Side-chain changes in a minibinder against ribosomal protein uL24

The target was large ribosomal subunit protein uL24 from Lacticaseibacillus casei.

Target sequence: MKFKTGDKVRVMRGKDAGKEGQITKVLKDADKVVVEGINMIKKHQKPNNANPQGGIIDKEAPIHVSNVMLLDPDTNKPTRIGSEVKDGNKVRIAKKSGTAIDK

Starting binder sequence: GKLFLIAYEIESKEAEGYTPSGEPLPEEVRKEYEKVVKKYEDEFVENGPKFKLYEYKGKILEFVYVEFDGEPPYLFVEVYD

The predicted pose of the binder on its target:
């Protein structure tokens, strides 16, 4: 899985195409991610301690990684992800700019 | 192609359903697939599989188990023809 929690991504296709958000969960086995504000569904939540009144809440459903691209932290443009070894550690690189994603 | 999404909350055993454009599914379809997803729920536990494929009426059902902080776990099921 080339994506990590906290990565800023842009949705490239589907109903949310063009929207951006940060990855909140990585689901390695399914090749899916949960992205803040993306693929929203509504859930009728019953009253509970955290929400005593209940009601309708919004929740992000997972999306397949083929539908997103990482945003270059310097240019904020979609980029493919490469890697380099720096100081004995593998770090992710924005391929188009050469910028380190893992700073 | 993708026909719809089922979001099934494991503790309540209740599902919501959505078309690819985000519109709610007809109630009859939502209830049908709620029952289908419920049949497979026991295969998805905290230390069990997080992803499985099943077949139902010639369709592919892609199950993904997801835990959210402070909330019950979900099964998200994408249905494909």

All structures and binding outcomes were predictions drawn from a modeled interface, and none was measured.

The first step, S21E, changed a binder loop serine that grazed target Lys15. Predicted binding was reduced, so the starting design remained the template. The glutamate also only grazed Lys15, forming no salt bridge despite its complementary charge.

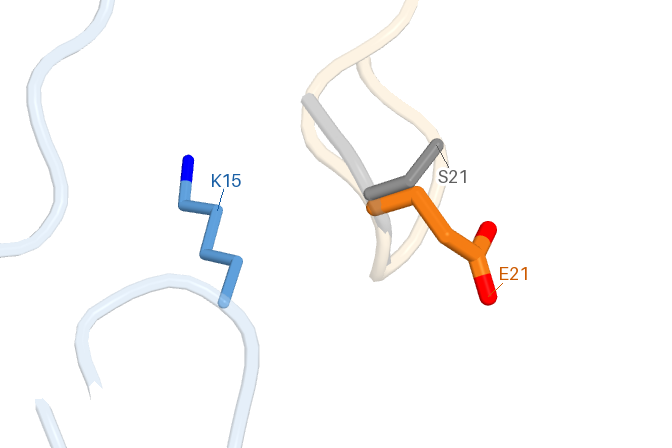
S21E beside target Lys15, with the old side chain gray, the new one orange and the target blue. Throughout, dashed lines are the polar contacts of just the one model drawn; the discussion ignores those that don't recur across predictions.

Step two combined E16D and Y18L on the binder's second strand. Glu16 had lightly touched target Lys42, Lys43 and His44, while Tyr18 lay against target Ile41 and hydrogen-bonded to the Lys42 backbone. The pair underperformed in silico and was dropped. Asp16 settled against target Ile41, Lys42 and Lys43, and Leu18 still met Ile41, but losing the tyrosine's hydrogen bond may have outweighed the added packing.

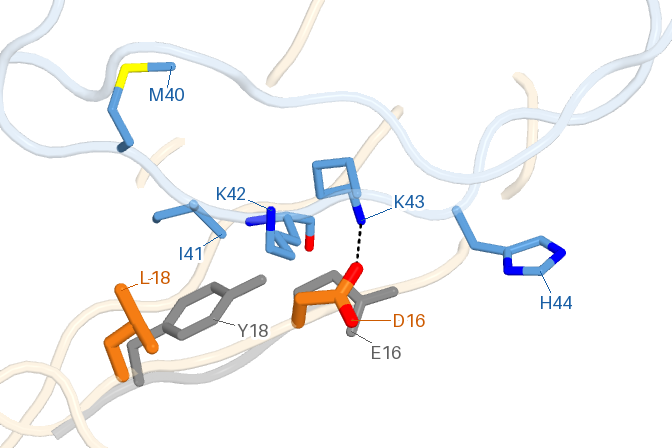
E16D and Y18L along target Met40 to His44.

In step three, G22E replaced a loop glycine at the fringe of target Lys15. The variant was predicted to bind far worse and was discarded. It could not be placed reliably on the target, so contacts offered no explanation; the loop may have needed glycine's backbone freedom.

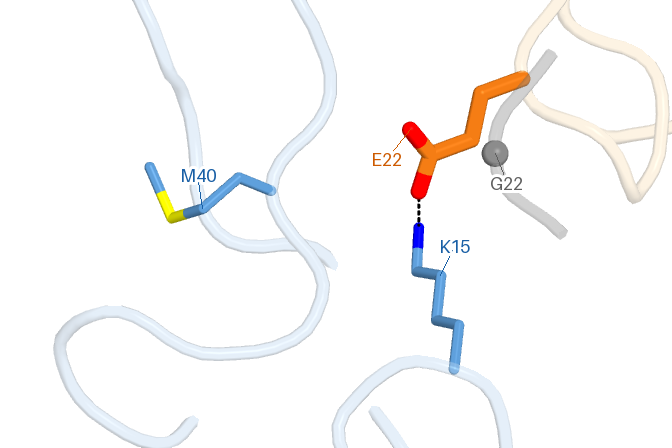
G22E with target Lys15 and Met40.

Step four made F51K, at a strand position resting on target Asp29 and Ala30, and F68W, at a loop position against target Lys25 and Lys59. Predicted binding improved, and both changes entered the template. Lys51 kept only the Ala30 contact, while binder Lys50 took over at Asp29. Trp68 met the same lysines as before. A broader ring against their aliphatic stems, or more positive charge near Asp29, could have accounted for the gain.

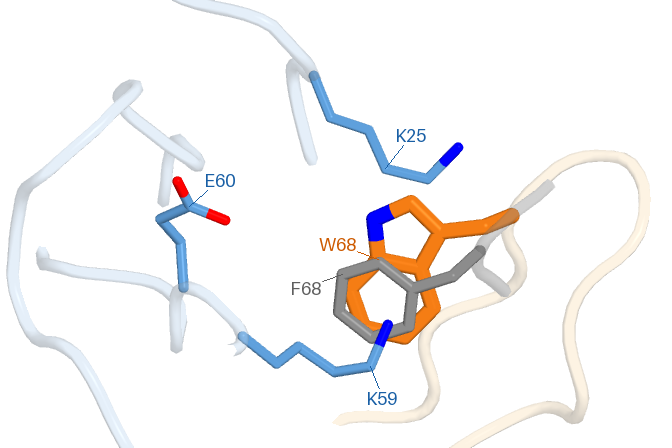
F68W with target Lys25, Lys59 and Glu60.

Step five paired L5F, on the first strand and just within reach of target Ile41 and Ala61, with S21D, marginally touching target Lys15. This design underperformed the template in silico and was set aside. Phe5 packed against both hydrophobic residues, but Asp21 hardly engaged Lys15, and binder Lys50 left target Asp29. The aspartate may have carried a cost, as glutamate had there.

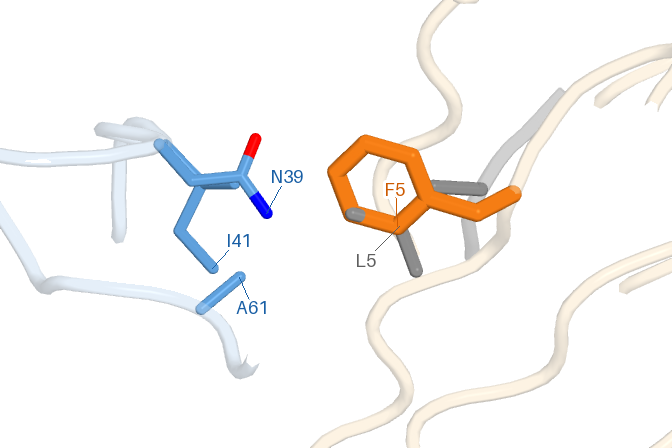
L5F with target Asn39, Ile41 and Ala61.

Two loop changes followed in step six: P20E, where proline skimmed target Lys15, and K50Y, where lysine lay against target Asp29. Predicted binding fell, and neither was kept. Glu20 gained no firmer contact and Tyr50 scarcely reached Asp29, suggesting that a favorable pairing of charges had been given up for nothing.

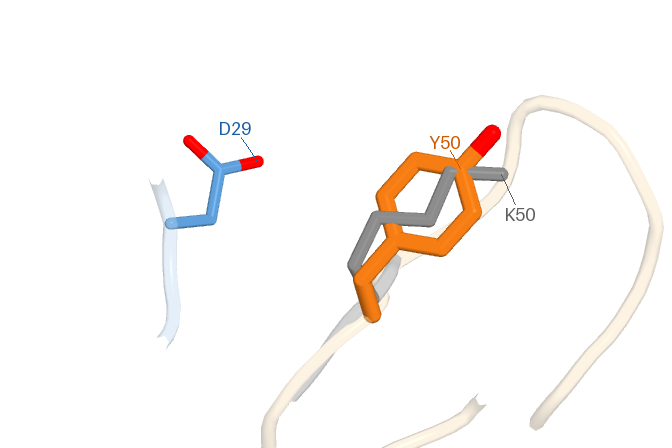
K50Y beside target Asp29.

Step seven introduced P20S at the same proline near target Lys15, along with E78Y, which removed a fifth-strand salt bridge to target Lys32. The variant was predicted to bind better and became the template. Ser20 stayed peripheral, whereas Tyr78 packed against target Lys32 and Pro62 and hydrogen-bonded to the Pro62 backbone. Ring and hydroxyl together plausibly repaid the lost bridge, although the serine may also have contributed.

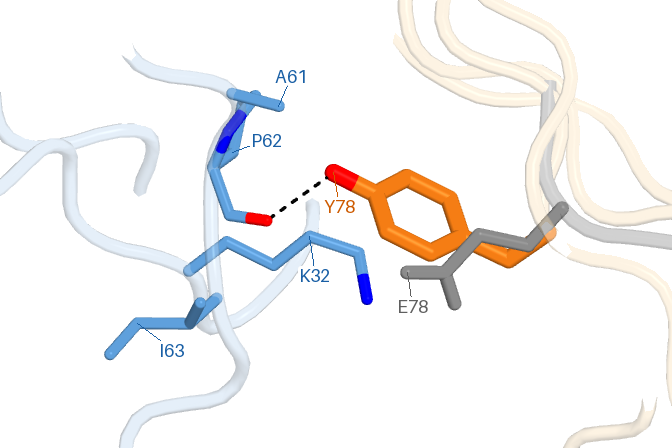
E78Y with target Lys32, Ala61, Pro62 and Ile63.

In step eight, Y74D replaced a fifth-strand tyrosine lying against target Lys43 and Lys59. It outperformed the template in silico and was carried forward. Asp74 packed against Lys43 and formed a salt bridge with it, while binder Glu9 and Glu16 gained packing against target Lys43 and His44, respectively. This basic patch apparently preferred a compact acid to a ring.

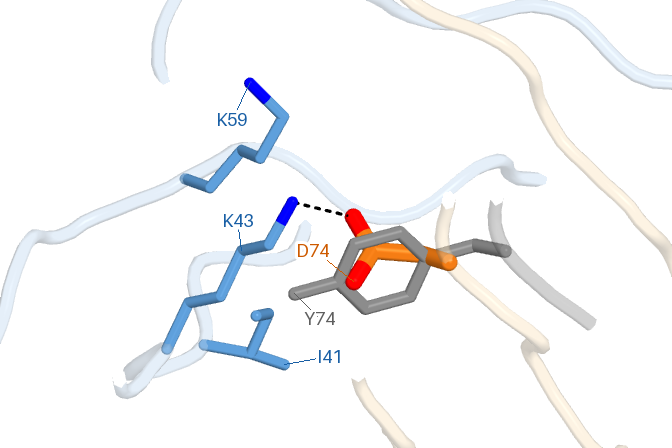
Y74D with target Ile41, Lys43 and Lys59.

Step nine exchanged aromatics through W68Y and F76Y. Trp68 by then covered target Lys25, Val34 and Lys59, and Phe76, on the fifth strand, sat on target Ala61 and Pro62. Predicted binding was essentially unchanged, and the template stood. Tyr68 held only Lys59, now with a hydrogen bond; Tyr76 added target Ile41; and binder Asp74 gained a bridge to Lys59. Gains and losses may have canceled.

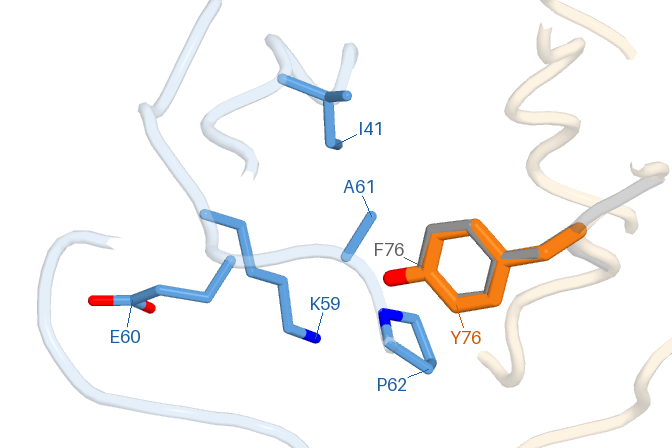
F76Y with target Ile41, Ala61 and Pro62.

Step ten joined Y18H, at the tyrosine contacting target Ile41 and the Lys42 backbone, to E71R, at a loop glutamate hydrogen-bonded to target Gln45 and salt-bridged to Lys59. The combination reduced predicted binding and was rejected. His18 met target Lys15 and Ile41, with its hydrogen bond moved to Asn39, while Arg71 found no lasting partner, perhaps repelled by the lysines. Binder Glu14 and Asp74 gained bridges to target Lys46 and Lys59, but binder Glu16 and Trp68 lost packing against target His44 and Lys59.

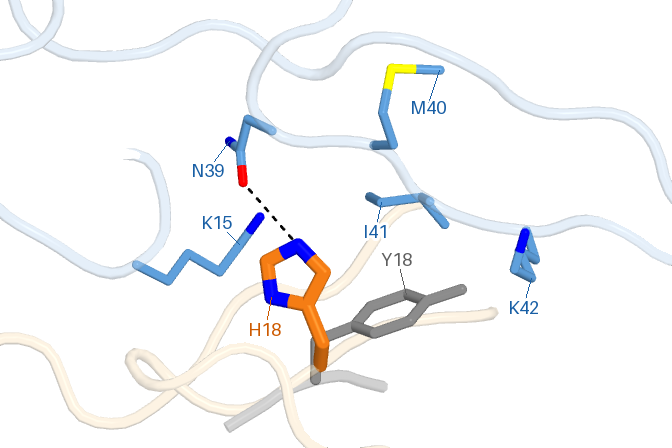
Y18H with target Lys15, Asn39, Ile41 and Lys42.

Step eleven tested E9Q and S21W. Glu9, on the first strand, packed against target Lys43 and Gln45 and formed a salt bridge with the former; Ser21 brushed target Lys15. The variant performed comparably in silico and was not adopted. Gln9 retained only the Lys43 packing, a loss possibly offset by Trp21 settling against Lys15.

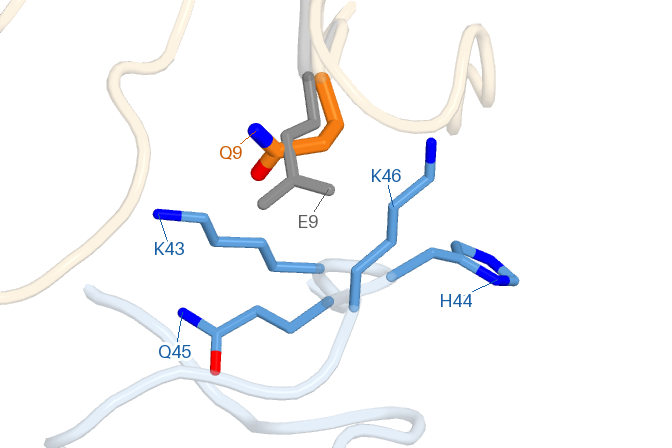
E9Q along target Lys43 to Lys46.

In step twelve, E62K reversed a fourth-strand charge paired with target Lys32, and F76Y again altered the ring over target Ala61 and Pro62. Predicted binding was sharply reduced, leaving the template in place. Tyr76 kept those contacts, but Lys62 merely brushed target Ala30, and binder Lys50 lost target Asp29. Because F76Y had been tolerated in another pairing, the broken salt bridge was the likelier cause.

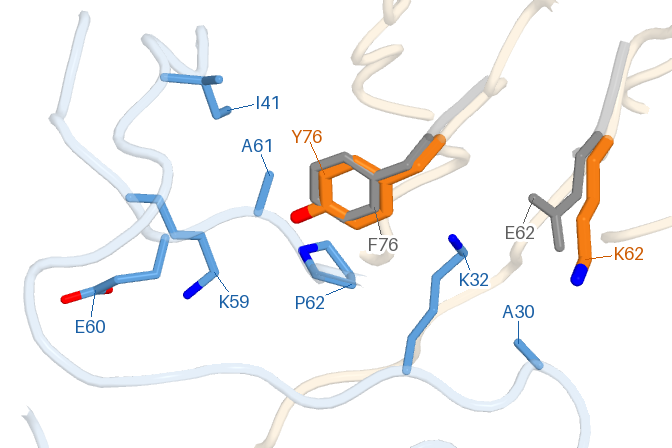
F76Y and E62K with target Ala30, Lys32, Ala61 and Pro62.

Step thirteen combined V66W, at a fourth-strand valine nestled against target Lys25 and Leu27, with Y80D, at a fifth-strand tyrosine in faint contact with target Lys32. The design greatly underperformed in silico and was abandoned. No dependable bound arrangement emerged. Tryptophan may have been too bulky for the valine's site, but the changes were not separated.

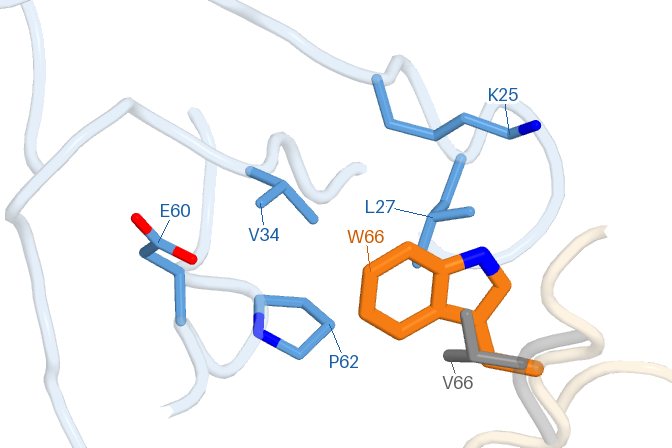
V66W with target Lys25, Leu27 and Val34.

The change in step fourteen was P72N, at a loop proline that touched target Asn48 and hydrogen-bonded through its backbone to target Lys43. Predicted binding stayed about level, so proline was retained. Asn72 preserved both interactions and bonded to the target Lys46 backbone, while binder Gly70 formed a backbone hydrogen bond with target Ala50. These additions may only have repaid the cost of displacing water and loosening the loop.

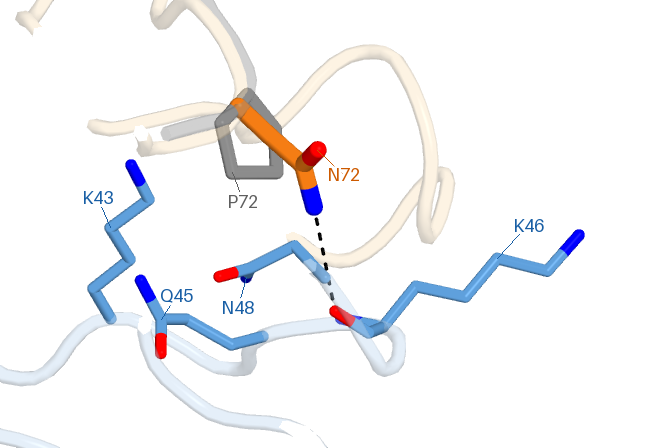
P72N with target Lys43, Lys46 and Asn48.

Step fifteen, E16N, altered the glutamate that packed against and hydrogen-bonded to target His44. The variant was predicted to bind about as well, and the template was kept. Asn16 bonded instead to the target Lys42 backbone, and binder Glu11 reached target Lys46, apparently an even exchange.

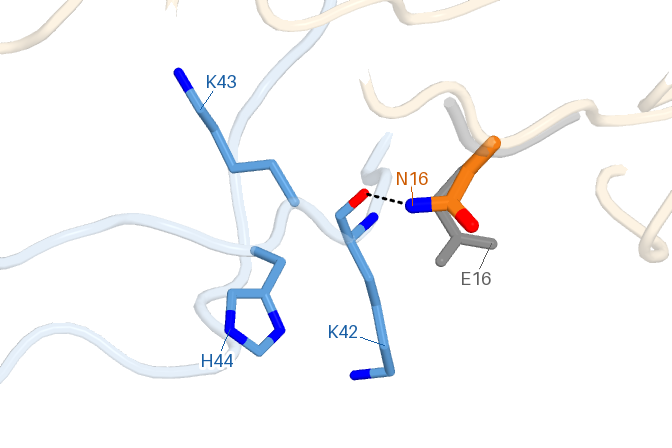
E16N with target Lys42, Lys43 and His44.

Step sixteen applied E9N and D74Y to the two acids salt-bridged to target Lys43. The resulting design was predicted to bind far worse and was not retained. Asn9 made no persistent contact, Tyr74 lay against target Ile41 and Lys59, and binder Trp68 lost target Val34. Since removing the Glu9 bridge had been tolerated in step eleven, losing both bridges probably explained the size of the drop.

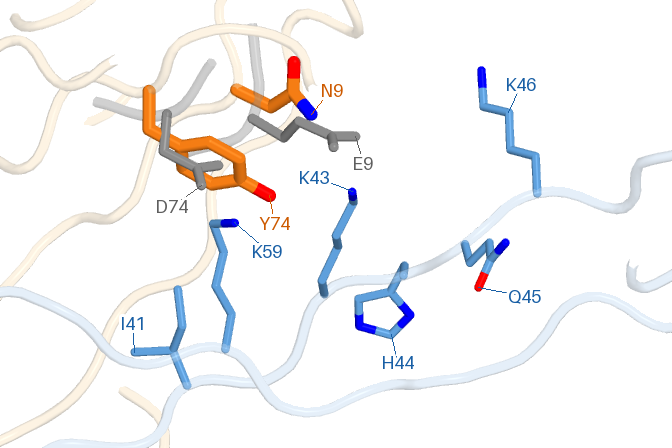
D74Y and E9N with target Ile41, Lys43, Gln45 and Lys59.

The best design was therefore the template from step eight, carrying P20S, F51K, F68W, Y74D and E78Y. It was predicted to bind far better than the starting design, with a confidently modeled interface.

Final binder sequence: GKLFLIAYEIESKEAEGYTSSGEPLPEEVRKEYEKVVKKYEDEFVENGPKKKLYEYKGKILEFVYVEWDGEPPDLFVYVYD

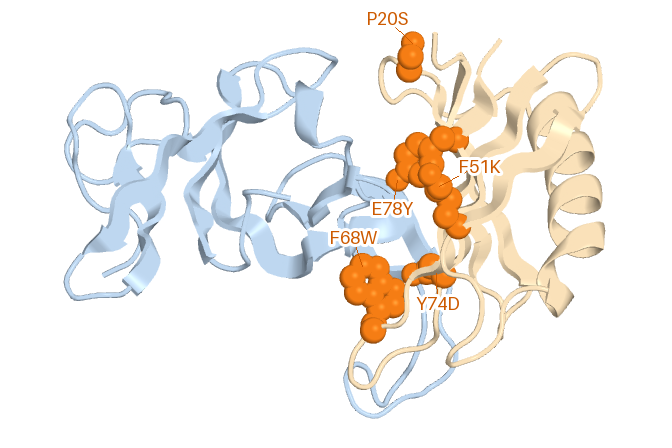
The final complex, with the target pale blue, the binder pale orange and side chains differing from the start as orange spheres.

Overall, the predictions favored acids placed to pair with target lysines: binder Glu9 and Asp74 with Lys43, Glu62 with Lys32, and Glu71 with Lys59. Binder aromatics supplied much of the packing, with Trp68 over target Lys25, Val34 and Lys59, and Phe76 over Ala61 and Pro62, while Tyr18 and Tyr78 also hydrogen-bonded to the target backbone. The favored binder kept compact Val64 against target Ala30 and Lys32, Val66 against Lys25 and Leu27, and its own Lys50 and Lys51 beside target Asp29 and Ala30. Although much of the evidence came from paired changes, the predictions argued against acids at binder positions 20 to 22, positive charge at 62 or 71, bulk at 66, replacing Tyr18, and leaving target Lys43 without an acidic partner.